# Nanobody changes at the surface of GrlR

The target was GrlR, a negative regulator of type III secretion, from an Acidobacteriota bacterium.

Target sequence: MIDGLWIVQYHGPAGVGGGVVVFTKGQVLGGDSGFAYVGSYEQKGDVLKARVTATQFDPNIPSVLGVPGNHDLLIEEKVTNDTIDGTGALATHPDTKIVVRLTRHHKL

Starting nanobody, numbered sequentially along the chain: QVQLQESGGGLVQAGGSLRLSCAASGNISDNTPVGWYRQAPGKEREFVAAIYRRRITLYADSVKGRFTISRDNAKNTVYLQMNSLKPEDTAVYYCASDFGRYWGQGTQVTVSS

Modelled complex:
């Protein structure tokens, strides 16, 4: 059960960043200093798949993906206890990748 | 705790090649990217390349196609092969891990024309 508040660290081709996300009842909700995240997830065994829309609310905060504005991410990750690790990619540009690590901060 | 030690820097002519090494002591998780940043005089530090696990690589646009990152898990070492070097590649190159938590001391790369 991955329901909870998670600290996210990420690394893209334009740099590194971090934020927070909540997993609850098939929804992903979160953000960082420049983007809001809204999406959905499915978990089968230790594999997590998600589709997350990142919406820019601060135009002065560039995306670590090097793509301006709003974008959808397709994410595939592996859950191990209180850690989630894996990769994501832009839905429109699958060669544009991001590496993510999530650490559980609070259990729901 | 992780300690990172860079080596392989030096002076090279434009068009030449260098291979940087980042030897790690301590535990580095396979699920943590390890890579390279650089800082030229008077400029901010910028991302160069990173490797995640063994095969997922990330490159800054300015080095894509010229630089290749690789990892030897048996030696606990990450390599940056730098080809077709240009004067604008002149910088101190730093190895970093764990999303920027651990840094080496840096190695100077100077590319002369």
């Amino acid at each position: 059960m991955i329901d909870g508040l998670w600290i996210v660290q990420y690394h893209g081709p334009a740099g590194v960043g971090g934020g927070v996300v909540v997993f609850t009842k098939g929804q992903v909700l979160g953000g960082d200093s420049g983007f809001a995240y809204v999406g959905s997830y499915e978990q089968k065994g230790d594999v997590l798949k998600a589709r997350v829309t990142a919406t820019q609310f601060d135009p002065n905060i560039p995306s670590v993906l090097g793509v301006p504005g709003n974008h959808d991410l397709l994410i595939e990750e592996k859950v191990t206890n209180d850690t989630i690790d894996g990769t994501g990619a832009l839905a429109t540009h699958p060669d544009t990748k991001i590496v993510v690590r999530l650490t559980r901060h609070h259990k729901l | 705790q992780v300690q990172l030690q860079e080596s392989g820097g030096g002076l090279v002519q434009a068009g030449g090649s260098l291979r940087l090494s980042c030897a790690a002591s301590g535990n580095i998780s396979d699920n943590t990217p390890v890579g390279w940043y650089r800082q030229a005089p008077g400029k901010e530090r910028e991302f160069v390349a990173a490797i995640y696990r063994r095969r997922i690589t990330l490159y800054a646009d300015s080095v894509k196609g010229r630089f290749t990152i690789s990892r030897d898990n048996a030696k606990n070492t990450v390599y940056l092969q730098m080809n077709s070097l240009k004067p604008e590649d002149t910088a101190v190159y730093y190895c970093a891990s764990d999303f920027g938590r651990y840094w080496g001391q840096g190695t100077q790369v100077t590319v002369s024309s």

The structures and effects described here were computed with a structural model, so they are plausible predictions that no measurement has confirmed.

## CDR1 and the base of CDR3

The first mutant combined P to N at position 33 with D to Q at position 98, and the model judged it much less likely to bind than the starting nanobody. The binder's P33 had rested against target H11, while its D98 formed a salt bridge with target R101. With a neutral, polar amide at each position, no reliable pose emerged. Either change could have been responsible, and neither was kept.

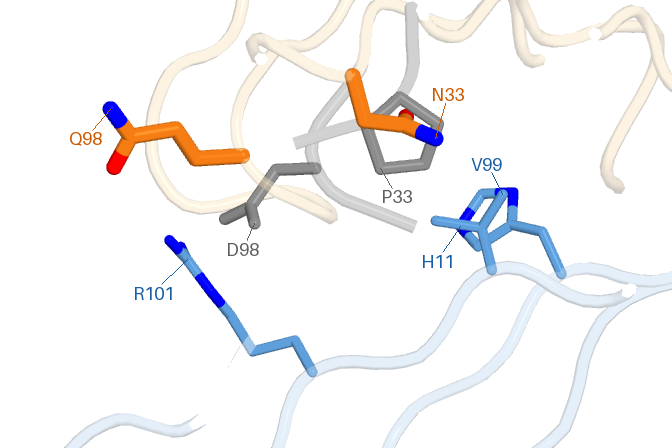
P to N at position 33 and D to Q at position 98 are shown near target H11, V99 and R101, with old side chains in gray, new ones in orange and target residues in blue. Throughout, dashed lines are the polar contacts of just the one model drawn; the discussion ignores those that don't recur across predictions.

A single change, D to I at position 98, also made binding much less likely by the model. Isoleucine cannot pair with target R101 as aspartate did, and the nanobody could no longer be placed with confidence. This mutant could not separate the loss of charge from the arrival of a bulky, branched side chain. The starting design remained the parent sequence.

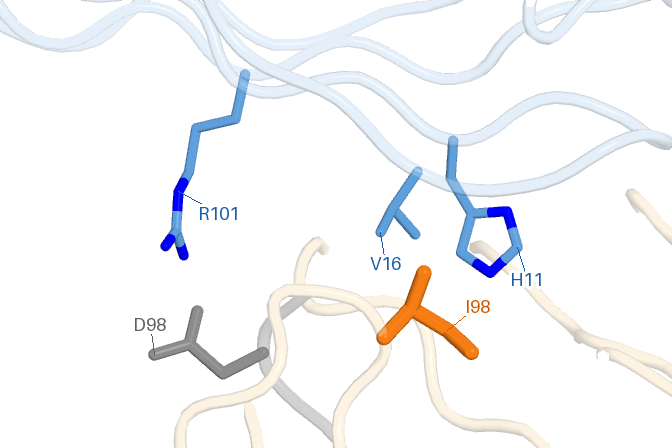
D to I at position 98 is overlaid on the earlier pose, near target H11, V16 and R101.

## CDR2 and the strand through target G86

With T to K at position 57, the nanobody was predicted to be more likely to bind. Neither the threonine nor the lysine made a steady contact with GrlR, so the contacts did not explain the gain. K57 became part of the parent sequence.

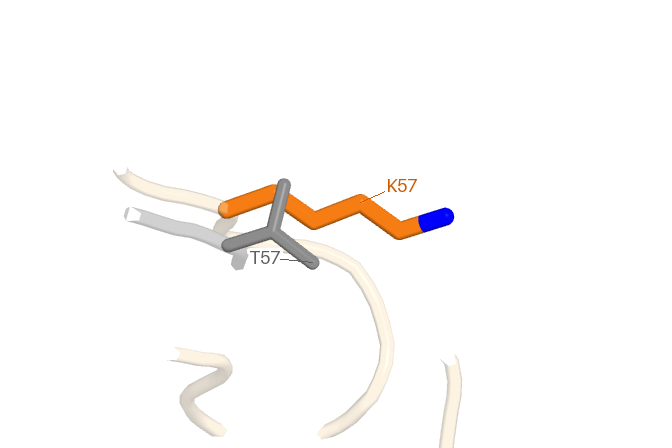
T to K at position 57 is shown with no target residue close enough to draw.

Changing Y to I at position 52 left the model rating the nanobody far less likely to bind. The binder's Y52 had lain across target G86, T87 and V99 and hydrogen-bonded to the backbone of G86. Glycine leaves a strand's backbone exposed, which suits a flat ring tipped with a hydroxyl. Isoleucine kept the hydrophobic character but had neither the reach nor the hydroxyl, and it gave no dependable pose.

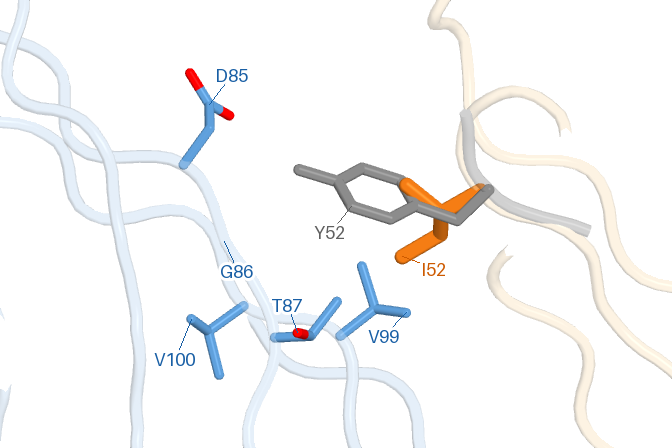
Y to I at position 52 is laid onto the earlier pose, beside target D85, G86, T87, V99 and V100.

The next mutant, Y to E at position 52, was likewise much less likely to bind in the model. Again no convincing complex formed. Glutamate is polar, but it would normally be unable to donate a hydrogen bond, and it would bring a negative charge near target D85. Together the two substitutions suggested that this site wanted the tyrosine's combination of ring and hydroxyl, and Y52 stayed.

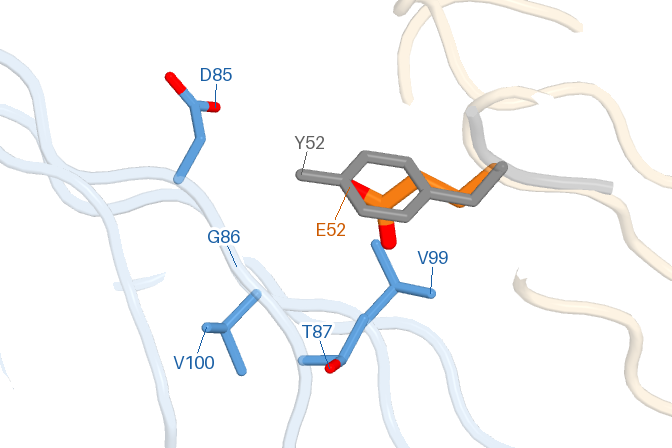
Y to E at position 52 is laid onto the earlier pose, with target D85, G86, T87, V99 and V100 drawn.

## CDR3 and its neighbors across the interface

G to N at position 100 produced a mutant that the model considered more likely to bind. The glycine had made no persistent contact, whereas the asparagine leaned on target V16. That added surface may have helped, as may the lower flexibility of a loop with one glycine fewer. N100 joined K57 in the parent sequence.

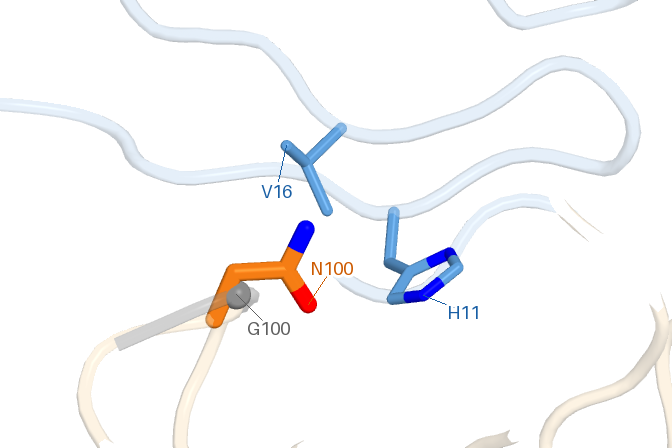
G to N at position 100 is shown with target H11 and V16.

Pairing I to S at position 56 with D to Q at position 98 made the nanobody less likely to bind, by the model. In the parent sequence, I56 sat against target T87 and K97, and D98 paired with target R101. The mutant docked differently, with its S56 hydrogen-bonded to target Q9 and its Q98 touching target G17 and hydrogen-bonded to target S33. Giving up a nonpolar contact and a salt bridge together may have loosened the original arrangement, although their shares could not be separated. Both changes were dropped.

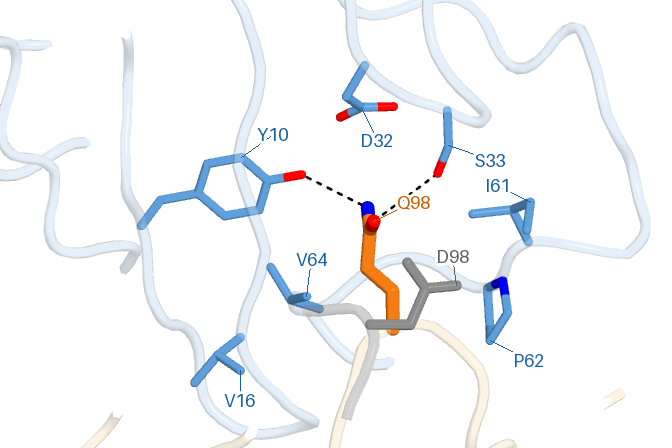
D to Q at position 98 is shown with the old binder laid onto the new pose, among target Y10, V16, D32, S33, I61, P62 and V64.

After F to Q at position 99, predicted binding became far less likely. The binder's F99 had spread over target Q9, Y10, H11, V99 and R101, bridging two strands of the sheet. Glutamine is flexible and polar and offers no comparable flat face, which probably explains why the model found no trustworthy pose.

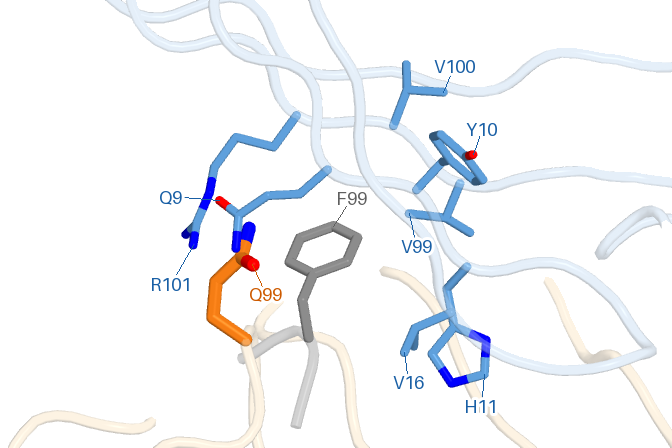
F to Q at position 99 is superposed on the earlier pose, with target Q9, Y10, H11, V16, V99, V100 and R101.

The more conservative F to Y at position 99 was less likely to bind than the parent sequence, though the predicted loss was smaller than with glutamine. Tyrosine preserved the ring's packing against the same target residues and added a hydrogen bond to the backbone of target R101. One interpretation is that the ring held the pose, while the new bond did not repay the cost of accommodating a hydroxyl and stripping its water. F99 was retained.

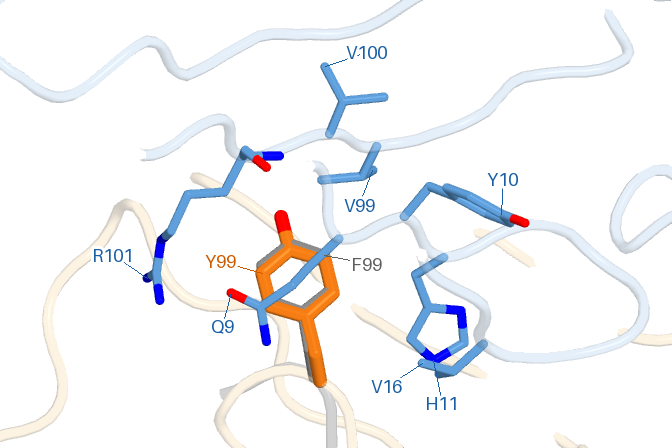
F to Y at position 99 is shown against target Q9, Y10, H11, V16, V99, V100 and R101.

## The edges at target D85 and V16

The model found N to L at position 31 less likely to bind. Both side chains touched target D85, but leucine offers a carboxylate no polar partner, which may have been the drawback. Elsewhere, the binder's Y52 gained a hydrogen bond and its R53 a salt bridge, both to target D85, while its F99 lost contact with target V99. The extra polar bonds did not add up to a better design, and N31 stayed.

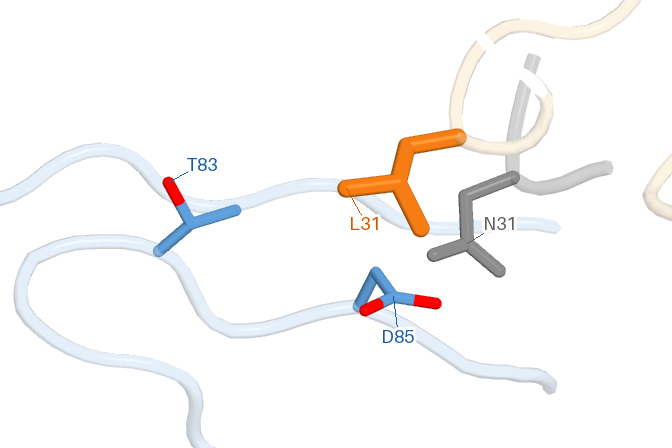
N to L at position 31 is shown beside target T83 and D85.

N to H at position 100 gave a mutant that was much less likely to bind, according to the model. Histidine still lay against target V16, as asparagine had, but the binder's neighboring F99 came away from target V99. The larger ring may have nudged CDR3, though so modest a shift in contacts hardly accounted for the size of the loss. Touching V16 was evidently not enough, and the parent sequence kept N100.

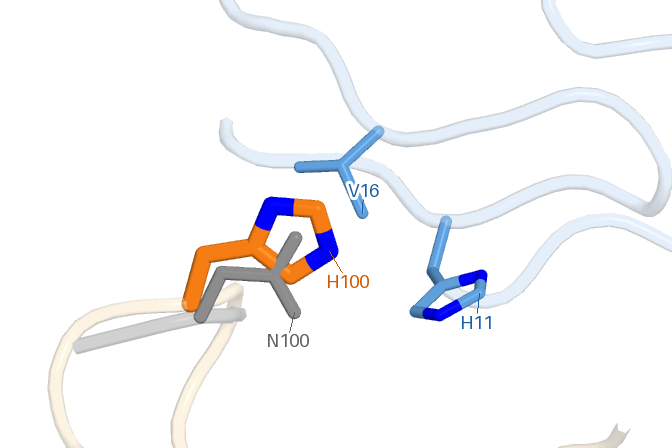
N to H at position 100 is shown near target H11 and V16.

## Around target H11 and R101

When the change was P to H at position 33, the model's verdict was that binding was far less likely. The compact, nonpolar proline had fitted against target H11, and with histidine there the complex had no well-defined pose. A polar aromatic ring probably suited this space poorly, since the binder's Y37, F47, L58 and F99 already crowded around the same target residue.

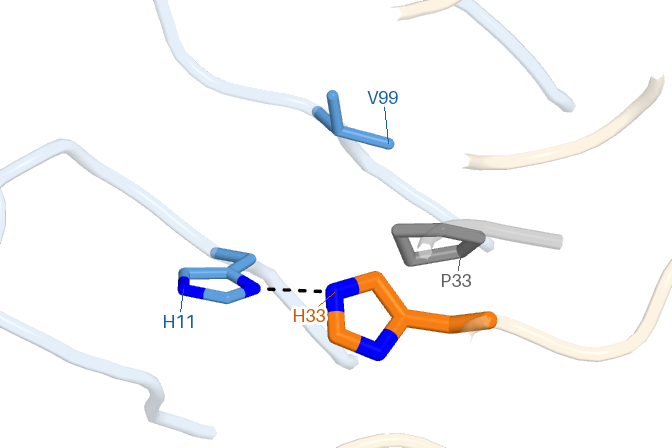
P to H at position 33 is shown with target H11 and V99.

A double mutant, P to Y at position 33 with I to R at position 56, was also predicted to be much less likely to bind. No reliable pose replaced the contacts of P33 with target H11 or of I56 with target T87 and K97. Tyrosine may have been too bulky beside H11, and arginine would have put a positive charge near K97. Either could have done the damage, and the parent sequence was unchanged.

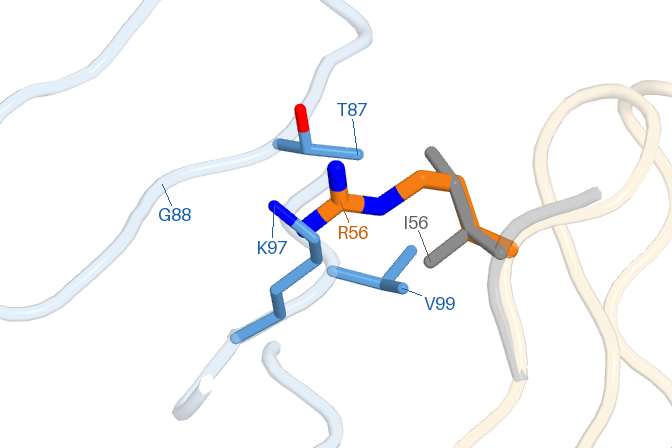
I to R at position 56 is overlaid on the earlier pose, near target T87, G88, K97 and V99.

D to P at position 98 made the nanobody more likely to bind, by the model. The salt bridge to target R101 disappeared, and the proline only grazed target H11. Next door, the backbone of the binder's F99 gained a hydrogen bond to target Q9, and the binder's Y52 and R53 picked up a hydrogen bond and a salt bridge to target D85. In exchange, the binder's F99 lost target V99 and its N100 lost target V16.

The salt bridge was therefore dispensable, at least with proline in this background. Proline restricts the backbone and may have set CDR3 in a shape that met the target strand, something isoleucine or glutamine would not enforce. The bonds to D85 were a weaker explanation, because they had also appeared in the poorer L31 mutant. P98 was carried forward.

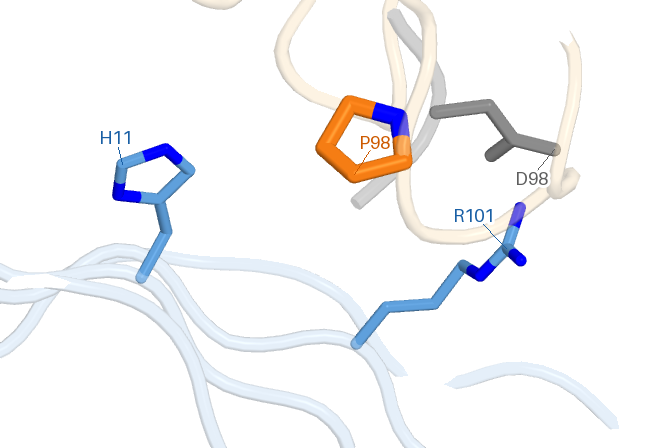
D to P at position 98 is shown with target H11 and R101.

Combining P to T at position 98 with F to Y at position 99 left the mutant far less likely to bind in the model. In the parent sequence, P98 brushed target H11, and F99 covered target Q9, Y10, H11 and R101 while making backbone hydrogen bonds to Q9 and R101. The mutant could not be docked convincingly. Tyrosine had already been unfavorable in an earlier background, and threonine removed the proline's constraint, so both may have contributed. Neither was adopted.

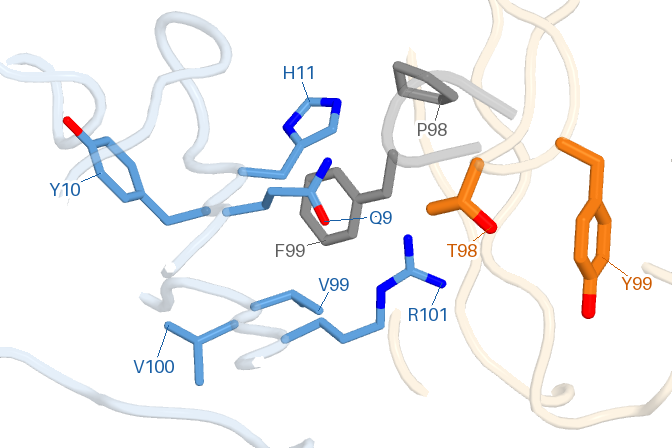
P to T at position 98 and F to Y at position 99 are laid onto the earlier pose, with target Q9, Y10, H11, V99, V100 and R101.

With T to D at position 32 and P to I at position 33, the model rated the nanobody more likely to bind. The binder's T32 had by then only skimmed target R101, whereas D32 formed a salt bridge with it, supplying from CDR1 the acidic partner that CDR3 had given up. I33 packed against target H11 and V99 as proline had, keeping that spot aliphatic.

The binder's N31 also gained a backbone hydrogen bond to target R101, and its F99 reached target V99 and V100 while losing its own backbone bond to R101. The bonds from the binder's Y52 and R53 to target D85 went too. The restored charge pair was an attractive explanation, but neither change was tested alone. Both entered the parent sequence.

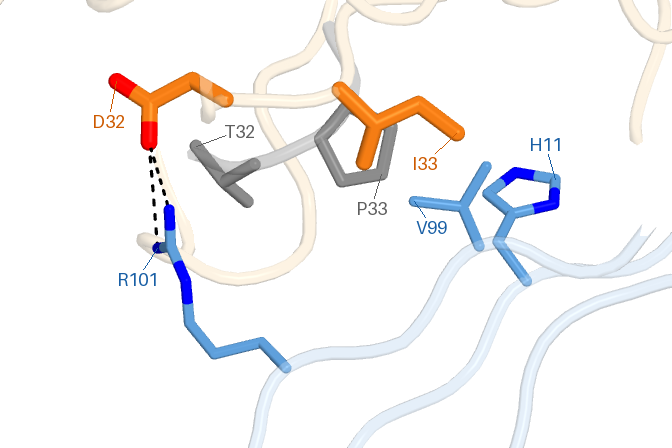
T to D at position 32 and P to I at position 33 are shown with target H11, V99 and R101.

Binding was much less likely, in the model's estimate, after A to T at position 50. The alanine had made only glancing contact with target H11, yet with threonine no credible pose remained. A residue that contributes little contact can still need to be small, and a branched side chain may have crowded H11 or the binder residues around it. A50 was kept.

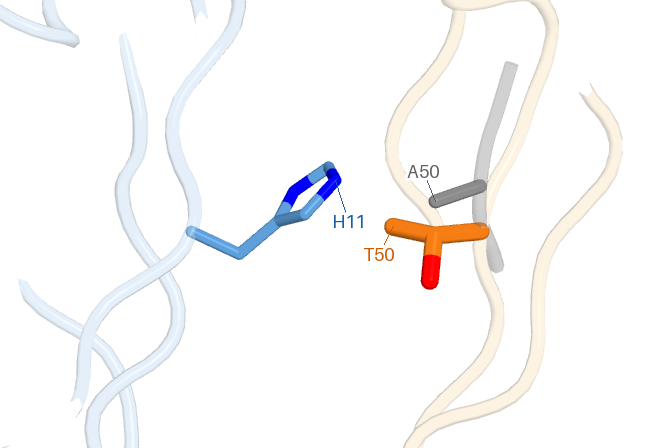
A to T at position 50 is shown next to target H11.

## The resulting interface

The best design carried D32, I33, K57, P98 and N100. By the model, it was far more likely to bind than the starting nanobody, and its interface was predicted with confidence.

Final sequence: QVQLQESGGGLVQAGGSLRLSCAASGNISDNDIVGWYRQAPGKEREFVAAIYRRRIKLYADSVKGRFTISRDNAKNTVYLQMNSLKPEDTAVYYCASPFNRYWGQGTQVTVSS

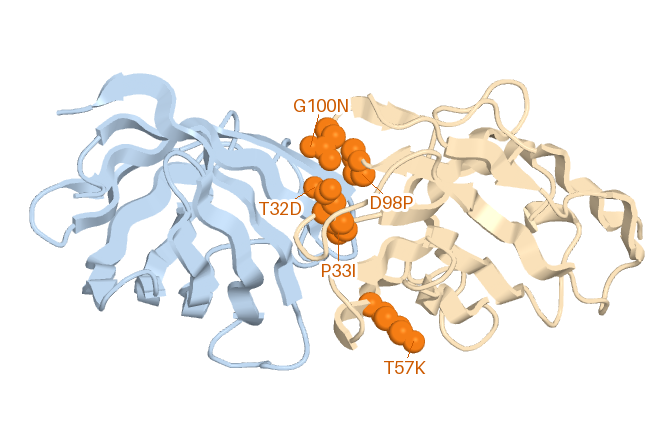
The whole final complex is shown with the target in pale blue, the binder in pale orange and the side chains that differ from the start as orange spheres.

The predictions favored a binder that covers GrlR's sheet with aromatic and aliphatic side chains and encloses target H11. On the binder, that meant phenylalanine at 99 spanning target Q9 to H11 and V99 to R101, tyrosine at 52 bonded to the backbone of target G86, and a nonpolar proline or isoleucine at 33. The binder's Y37 hydrogen-bonded to target H11, with F47 and L58 packed alongside, although these three were never varied. Its I56 rested on target T87 and was only changed in combination.

At the margins, the model favored polar partners for the target's charges. In the best design, target R101 met the binder's D32, its N100 and the backbone of its N31, and N31 also lay against target D85. Proline was preferred at binder position 98, probably for loop shape, and lysine at 57 for reasons the contacts did not reveal.

The predictions argued against polar aromatic rings at binder positions 33 and 100, a branched side chain at 50, leucine at 31, isoleucine at 98, and loss of the ring at 52 or 99. Even an added hydroxyl at 99 was disfavored, so an extra hydrogen bond was not in itself a sign of a better design.